The target is an orphan protein from Gammaproteobacteria, or possibly one domain of it.

Target sequence: MVKRFSKYLIAISFYMGLVASATGHTYFFGVSELNVNPETQHLEIIHQYTGHDIENAIAQSKQIHFSAEHKHYDLYIQQYFERQFTLSRNQVNIPLNWLGFEVISGKVIAYQESQQQSFLPQLVVKNAILIDTYPKQVNTVNFQGKDLQGVALFGSLTFDYRIKEAIITPQTDH

The binder is an 81-residue miniprotein with this starting sequence: MRVRVLDAHILQLPTPDGIHYVLVLKVLFGGRIERIFVRAFENLRGEIEVDSARDRDGNKADIDDDEILEIVERELARQRR

Structure prediction before any mutation:
Amino acid sequence: MVKRFSKYLIAISFYMGLVASATGHTYFFGVSELNVNPETQHLEIIHQYTGHDIENAIAQSKQIHFSAEHKHYDLYIQQYFERQFTLSRNQVNIPLNWLGFEVISGKVIAYQESQQQSFLPQLVVKNAILIDTYPKQVNTVNFQGKDLQGVALFGSLTFDYRIKEAIITPQTDH
Amino acid sequence: MRVRVLDAHILQLPTPDGIHYVLVLKVLFGGRIERIFVRAFENLRGEIEVDSARDRDGNKADIDDDEILEIVERELARQRR
């Protein structure tokens, strides 16, 4: 008998470990985690992307030299993620609060949260991070929260140059 | 020198073996405001271990390890209320 939750929990642990060990590669792959905090009901977001690619995308977009010494480094990183990753429901934007970012082993790890989201279905995720700069970029958004009945809901969404927007749907086996 | 926490956000990533936390802290330390990222793990018995405390650039934060653990335990307790 295969337990549904163990599959997703293994996948979450794998992504965390894999991203930490794969830093420094030039693979066009990015990951975001969308987790509803059961204590606060805030939607918490962790992005993990190749730092050099983020810097190059910003440099290209603004036609500037851009590195960690740039006087607006933190601000331009924030603006980039805020522009390229958005959430909405019923065509209404869900504001995201920028918490900050860090650089670890060549990765930019960025943190955002929303106000309370007690369920995930019908949430529309727009993810264009690095996609306009690198046509081979593939982004995964892993989500964990609850459906409309309060039952655990896990899954992932995939984004590339053809598909920059996706909707979280109820699982059919509820 | 004591660290004053001005702002704290706690993100959770549950796993089969426990809960991984990232604490995104804004602190007043030595007359400066700094952002510190603390990674911690809570095992299934509720025991908390601090894995790292780093600034934005990945350098070890210049805050005593015991004070980091105090901050982590206090902030987790606040979230659970």

The site lies mostly on the target's β-strands, where the nonpolar and aromatic I46, L99, F101 and Y111 sit among the acidic E44, E102 and E113. The binder meets this surface with its first three strands. One of its loops also reaches target D74 and V103, and its helix ends beside target E39 and T40. All structures here, and all judgments of whether binding rises, falls or holds, are computed rather than measured. Each step makes its replacements in the incumbent, the best design so far.

## Step 1: L11N and R35V

Binder L11, on the first strand, rests against target E44, I46 and Y111, while R35, on the third, hydrogen-bonds to the backbone of target L99. In our computational screen, L11N with R35V is predicted to weaken binding greatly, and the starting design stays. The variant cannot be placed reliably on the target. Putting a polar amide in a largely nonpolar patch is a plausible cause, although valine also cannot make arginine's side-chain hydrogen bond.

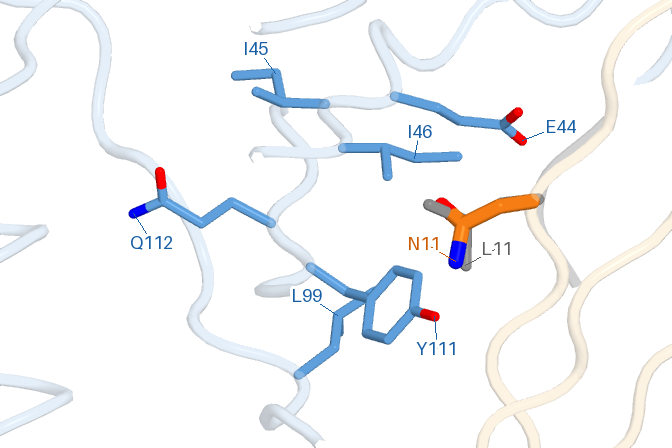
L11N is laid onto the earlier design's pose near target E44, I46, L99 and Y111, with the old side chain gray, the new one orange and target residues blue. Dashes in these pictures mark polar contacts in a single prediction; the text follows the consensus of the predictions, so the two can differ.

## Step 2: P14R and V24I

On the binder's first strand, P14 only grazes target L9, N35 and Q144; on its second, V24 lies against target L99 and Y111. Predicted binding by the variant surpasses that of the incumbent, and both replacements are carried forward. R14 meets target P38 and makes a backbone hydrogen bond to Q144, while I24 keeps valine's partners. Relief from proline's backbone constraints may help, as may isoleucine's extra bulk.

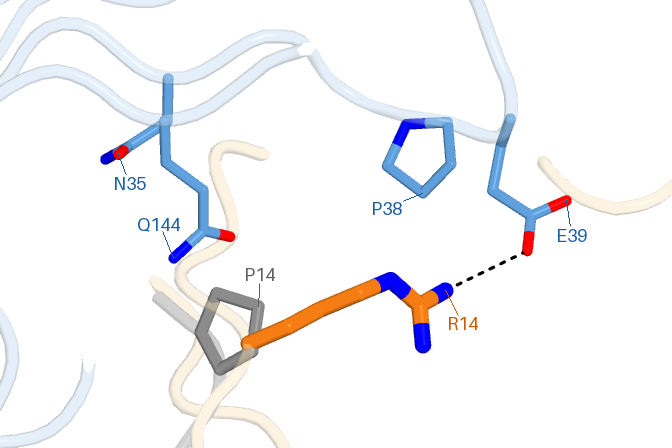
P14R is shown with target N35, P38, E39 and Q144.

## Step 3: R39Q and D57E

Binder R39, on the third strand, forms a salt bridge with target E102 and a hydrogen bond to Y111. Loop residue D57 brushes target V103. With R39Q and D57E, the modelled interaction is undermined, and neither is kept. Q39 scarcely reaches its former partners, and E57 remains peripheral. Losing the link to E102 probably outweighs new contacts between binder L13 and target Y15, and between binder H20 and F41 and target Y8.

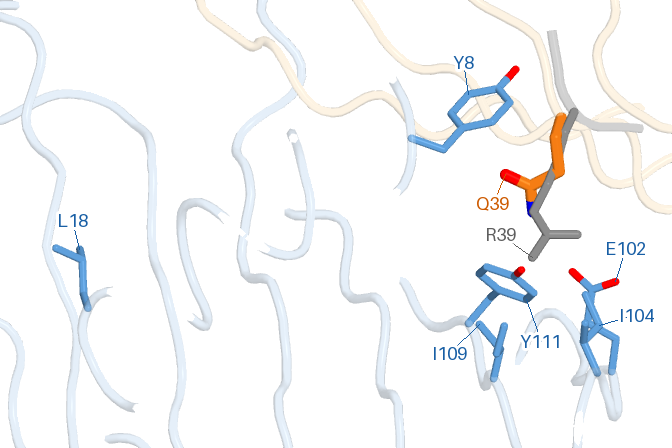
R39Q is shown with target Y8, E102, I104 and Y111.

## Step 4: L13R and R32E

Binder L13, on the first strand, lightly touches target N35 and Q144; R32, on the third, has no lasting partner. In the model, the variant looks like neither a better nor a worse binder than the incumbent, which stays. R13 settles against target N35, and E32 remains out of contact, which may explain why the charge reversal is tolerated.

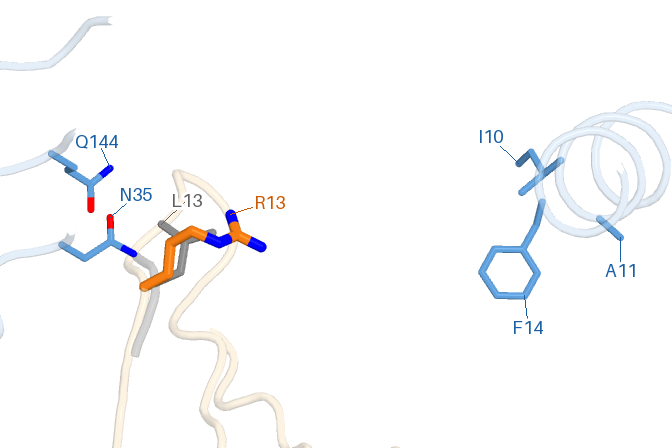
L13R is shown with target F14, N35 and Q144.

## Step 5: R56F and D57I

In the binder's loop, R56 forms a salt bridge with target D74, lies along F101 and E102, and pairs backbones with V103. Its neighbour D57 skims that same valine. If R56F and D57I were made, binding would be expected to suffer severely, so both are dropped. F56 preserves the packing and backbone bond, and I57 stays marginal. The missing salt bridge is the likeliest cause.

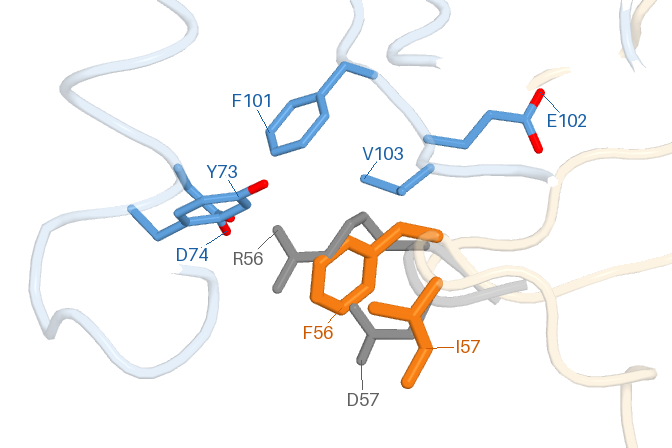
R56F and D57I are shown with target D74, F101, E102 and V103.

## Step 6: H9Y and Q12D

On the binder's first strand, H9 touches target L99 and hydrogen-bonds to E113. Nearby Q12 hydrogen-bonds to target N37 and has a backbone bond to E44. The replacements are predicted to weaken binding sharply and are discarded. Y9 hydrogen-bonds to target H42 and contacts E44, L99 and E113, but D12 loses glutamine's bonds and brings a negative charge close to target E44. Binder R14 also loses its bond to target Q144. Repulsion between the carboxylates probably contributes.

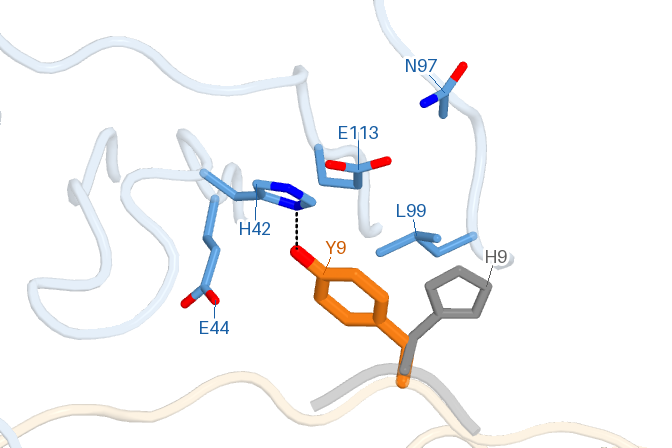
H9Y is shown with target H42, E44, L99 and E113.

## Step 7: R14N and I33T

Binder R14 contacts target P38 and Q144, whereas I33, on the third strand, makes no persistent contact. Computed binding by the variant resembles that of the incumbent, which is retained. N14 reproduces both the packing and the backbone bond, and binder Q12 gains contact with target P38. Arginine's charge therefore seems dispensable here.

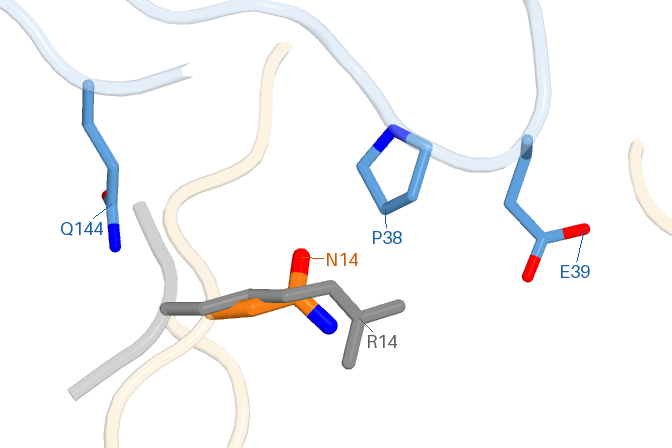
R14N is shown with target P38, E39 and Q144.

## Step 8: T15R and Q79M

Binder T15, on the first strand, does not engage the target, while Q79, on the helix, leans on target T40. The modelled interaction is undisturbed by T15R and Q79M, and the incumbent stands. R15 finds no partner, and M79 touches target E39 as well as T40. Extra packing at this edge appears to be worth little.

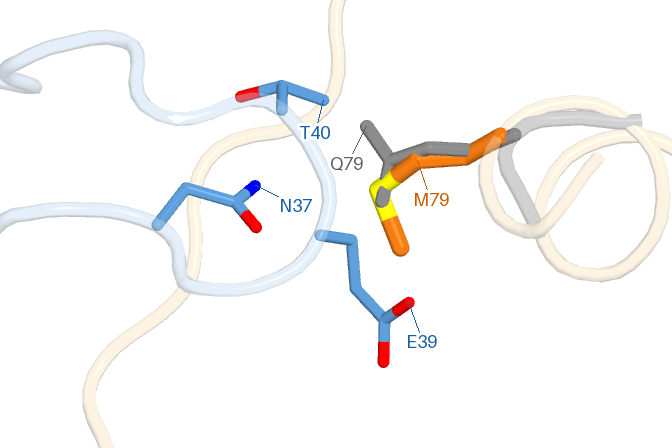
Q79M is shown with target N37, E39 and T40.

## Step 9: Y21H and R39H

Binder Y21, on the second strand, has no stable target contact; R39 bonds to target E102 and Y111. The variant looks like a better binder than the incumbent in the prediction, and takes its place. H39 packs against and hydrogen-bonds to target E102, H21 stays out of contact, and binder L13 now meets target E33. Read alongside R39Q, this suggests that engaging E102 matters more than forming a salt bridge, though Y21H could contribute indirectly.

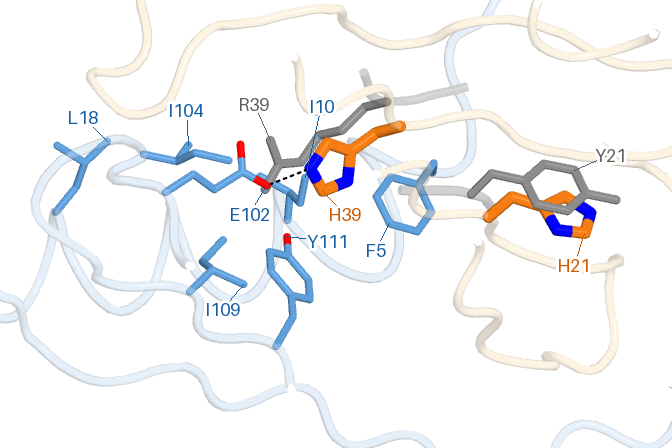
R39H and Y21H are shown with target F5, E102, I104 and Y111.

## Step 10: L13V and H21N

Binder L13 now rests on target E33, and H21 has no regular partner. If L13V and H21N were made, the model suggests, binding would be compromised, so neither is adopted. V13 only skims target N35 and I46, and N21 remains unengaged. Target N37 loses its packing with binder Q12 but gains a hydrogen bond from binder Q79. Valine may lack the reach of leucine or the previously tolerated arginine.

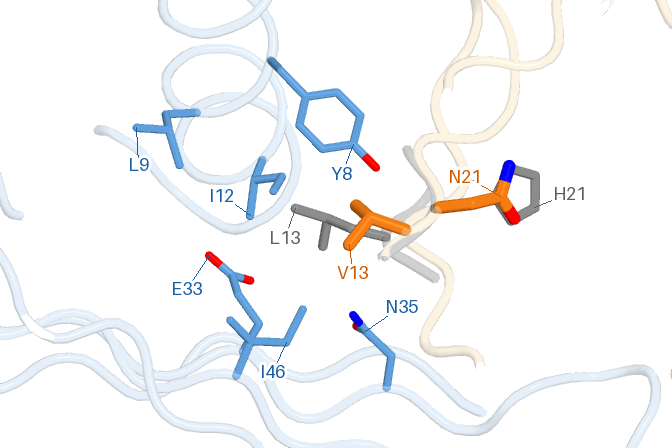
L13V and H21N are shown with target E33, N35 and I46.

## Step 11: H9R and H20Y

In the incumbent, H9 lies against target L99, and H20, on the second strand, against target Y8. The pair of replacements is predicted to leave binding essentially unchanged and is not carried forward. R9 adds a salt bridge with target E113, while Y20 spreads over target R4, F5 and Y8 and hydrogen-bonds to the F5 backbone. These richer contacts do not explain the lack of gain.

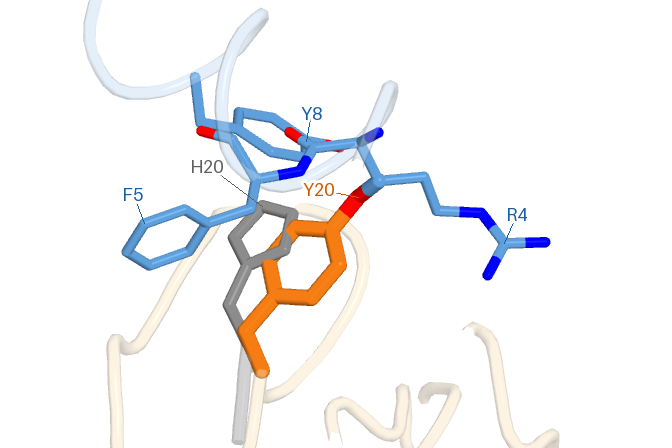
H20Y is shown with target R4, F5 and Y8.

## Step 12: H9F and Q12L

Binder H9 touches target L99, while Q12 packs against target N37 and has its backbone bond to E44. Predicted binding by the variant trails far behind that of the incumbent, which stays. Both new residues keep those contacts, with F9 adding target E113 and L12 adding target P38, but binder L13 leaves target E33. Nonpolar side chains may be shielding polar target groups from water without offering hydrogen bonds in return.

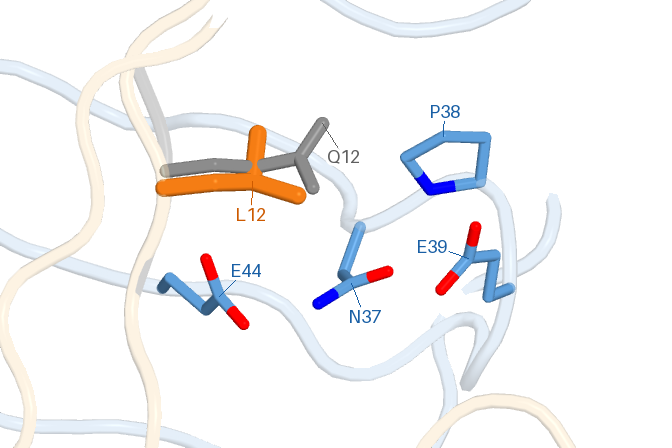
Q12L is shown with target N37, P38, E39 and E44.

## Step 13: Q12L and R14E

Binder Q12 again starts beside target N37 and E44, and R14 rests on target P38. With Q12L and R14E, the computed interaction is undermined, and the pair is set aside. L12 keeps the backbone bond and covers target N37, P38 and E39, while E14 trades its packing for a hydrogen bond to target Q144. Binder R35 and Q79 gain hydrogen bonds, but L13 again leaves target E33. Q12L, shared with the previous step, is a suspect, although another carboxylate may also suit this acidic surface poorly.

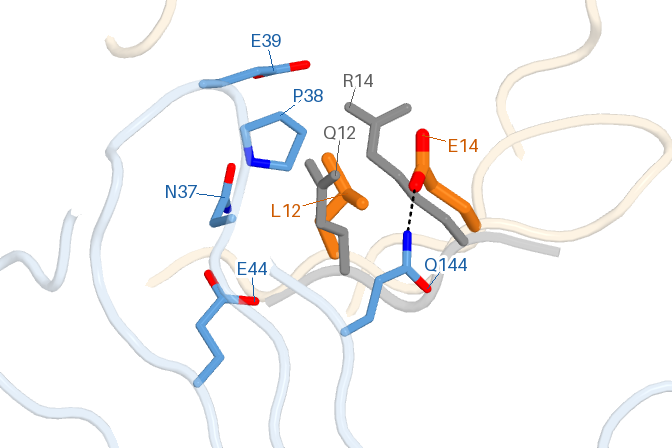
Q12L and R14E are shown with target N37, P38, E39, E44 and Q144.

## Step 14: D17V and E49W

Binder D17, in a loop, has no settled contact, and E49, on the fourth strand, just reaches target R4. The modelled variant looks like neither a stronger nor a weaker binder, so the incumbent remains. The pose shifts and binder R35 regains its bond to the backbone of target L99. Neither new side chain engages the target, which probably accounts for the indifference.

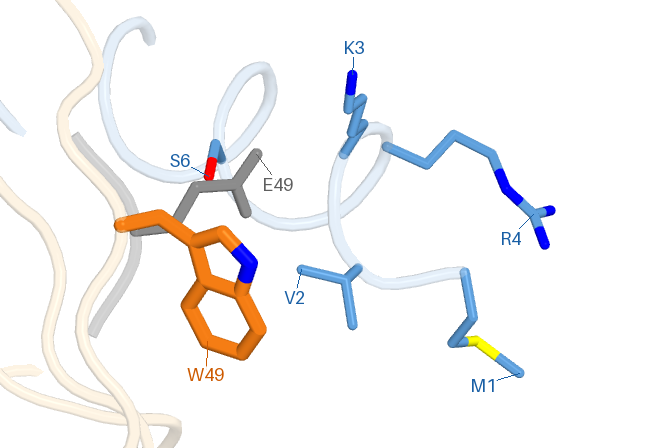
E49W is shown with target M1, V2, K3 and R4.

## Step 15: D51I and R56S

Binder D51, on the fourth strand, brushes target R4 and F5, while R56 holds target D74, F101, E102 and V103. If D51I and R56S were made, binding would be expected to fall steeply, and both are rejected. Neither new residue keeps hold of the target, the binder shifts, and its H39 loses the hydrogen bond to target E102. Serine is probably too short to replace arginine as an anchor, and like phenylalanine it lacks the charge.

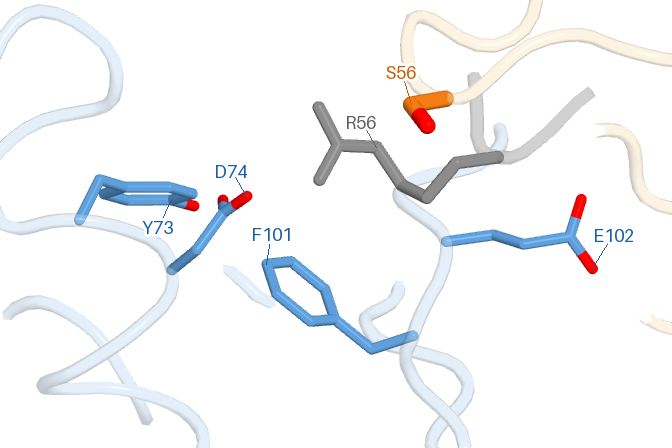
R56S is shown with target Y73, D74, F101 and E102.

## What the target wants from a binder

The best design overall carries P14R, Y21H, V24I and R39H, and is predicted to bind better than the start, with a confidently modelled interface.

Final sequence: MRVRVLDAHILQLRTPDGIHHVLILKVLFGGRIERIFVHAFENLRGEIEVDSARDRDGNKADIDDDEILEIVERELARQRR

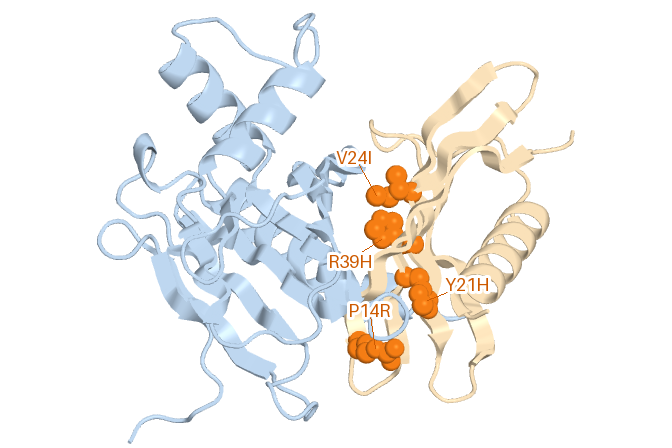
The final complex shows the target in pale blue and the binder in pale orange, with side chains that differ from the start as orange spheres.

The predictions favor a nonpolar centre, with binder L11, V22, I24 and F37 covering target I46, L99, F101 and Y111. Around it, they favor arginine at binder position 56 to pair with target D74, a residue such as histidine at 39 that bonds to target E102, and neutral, polar glutamine at 12 beside target N37 and E44. Binder position 9 accepts histidine or arginine, 13 the long side chains of leucine or arginine, and 14 arginine or asparagine.

Because the replacements come in pairs, these assignments are inferences. They argue against making binder position 11 polar, removing the arginine at 56, shortening 13, or placing an acidic or nonpolar residue at 12, particularly with phenylalanine or tyrosine at 9. Added contacts at the rim, from binder positions 20 and 79, come with no predicted gain.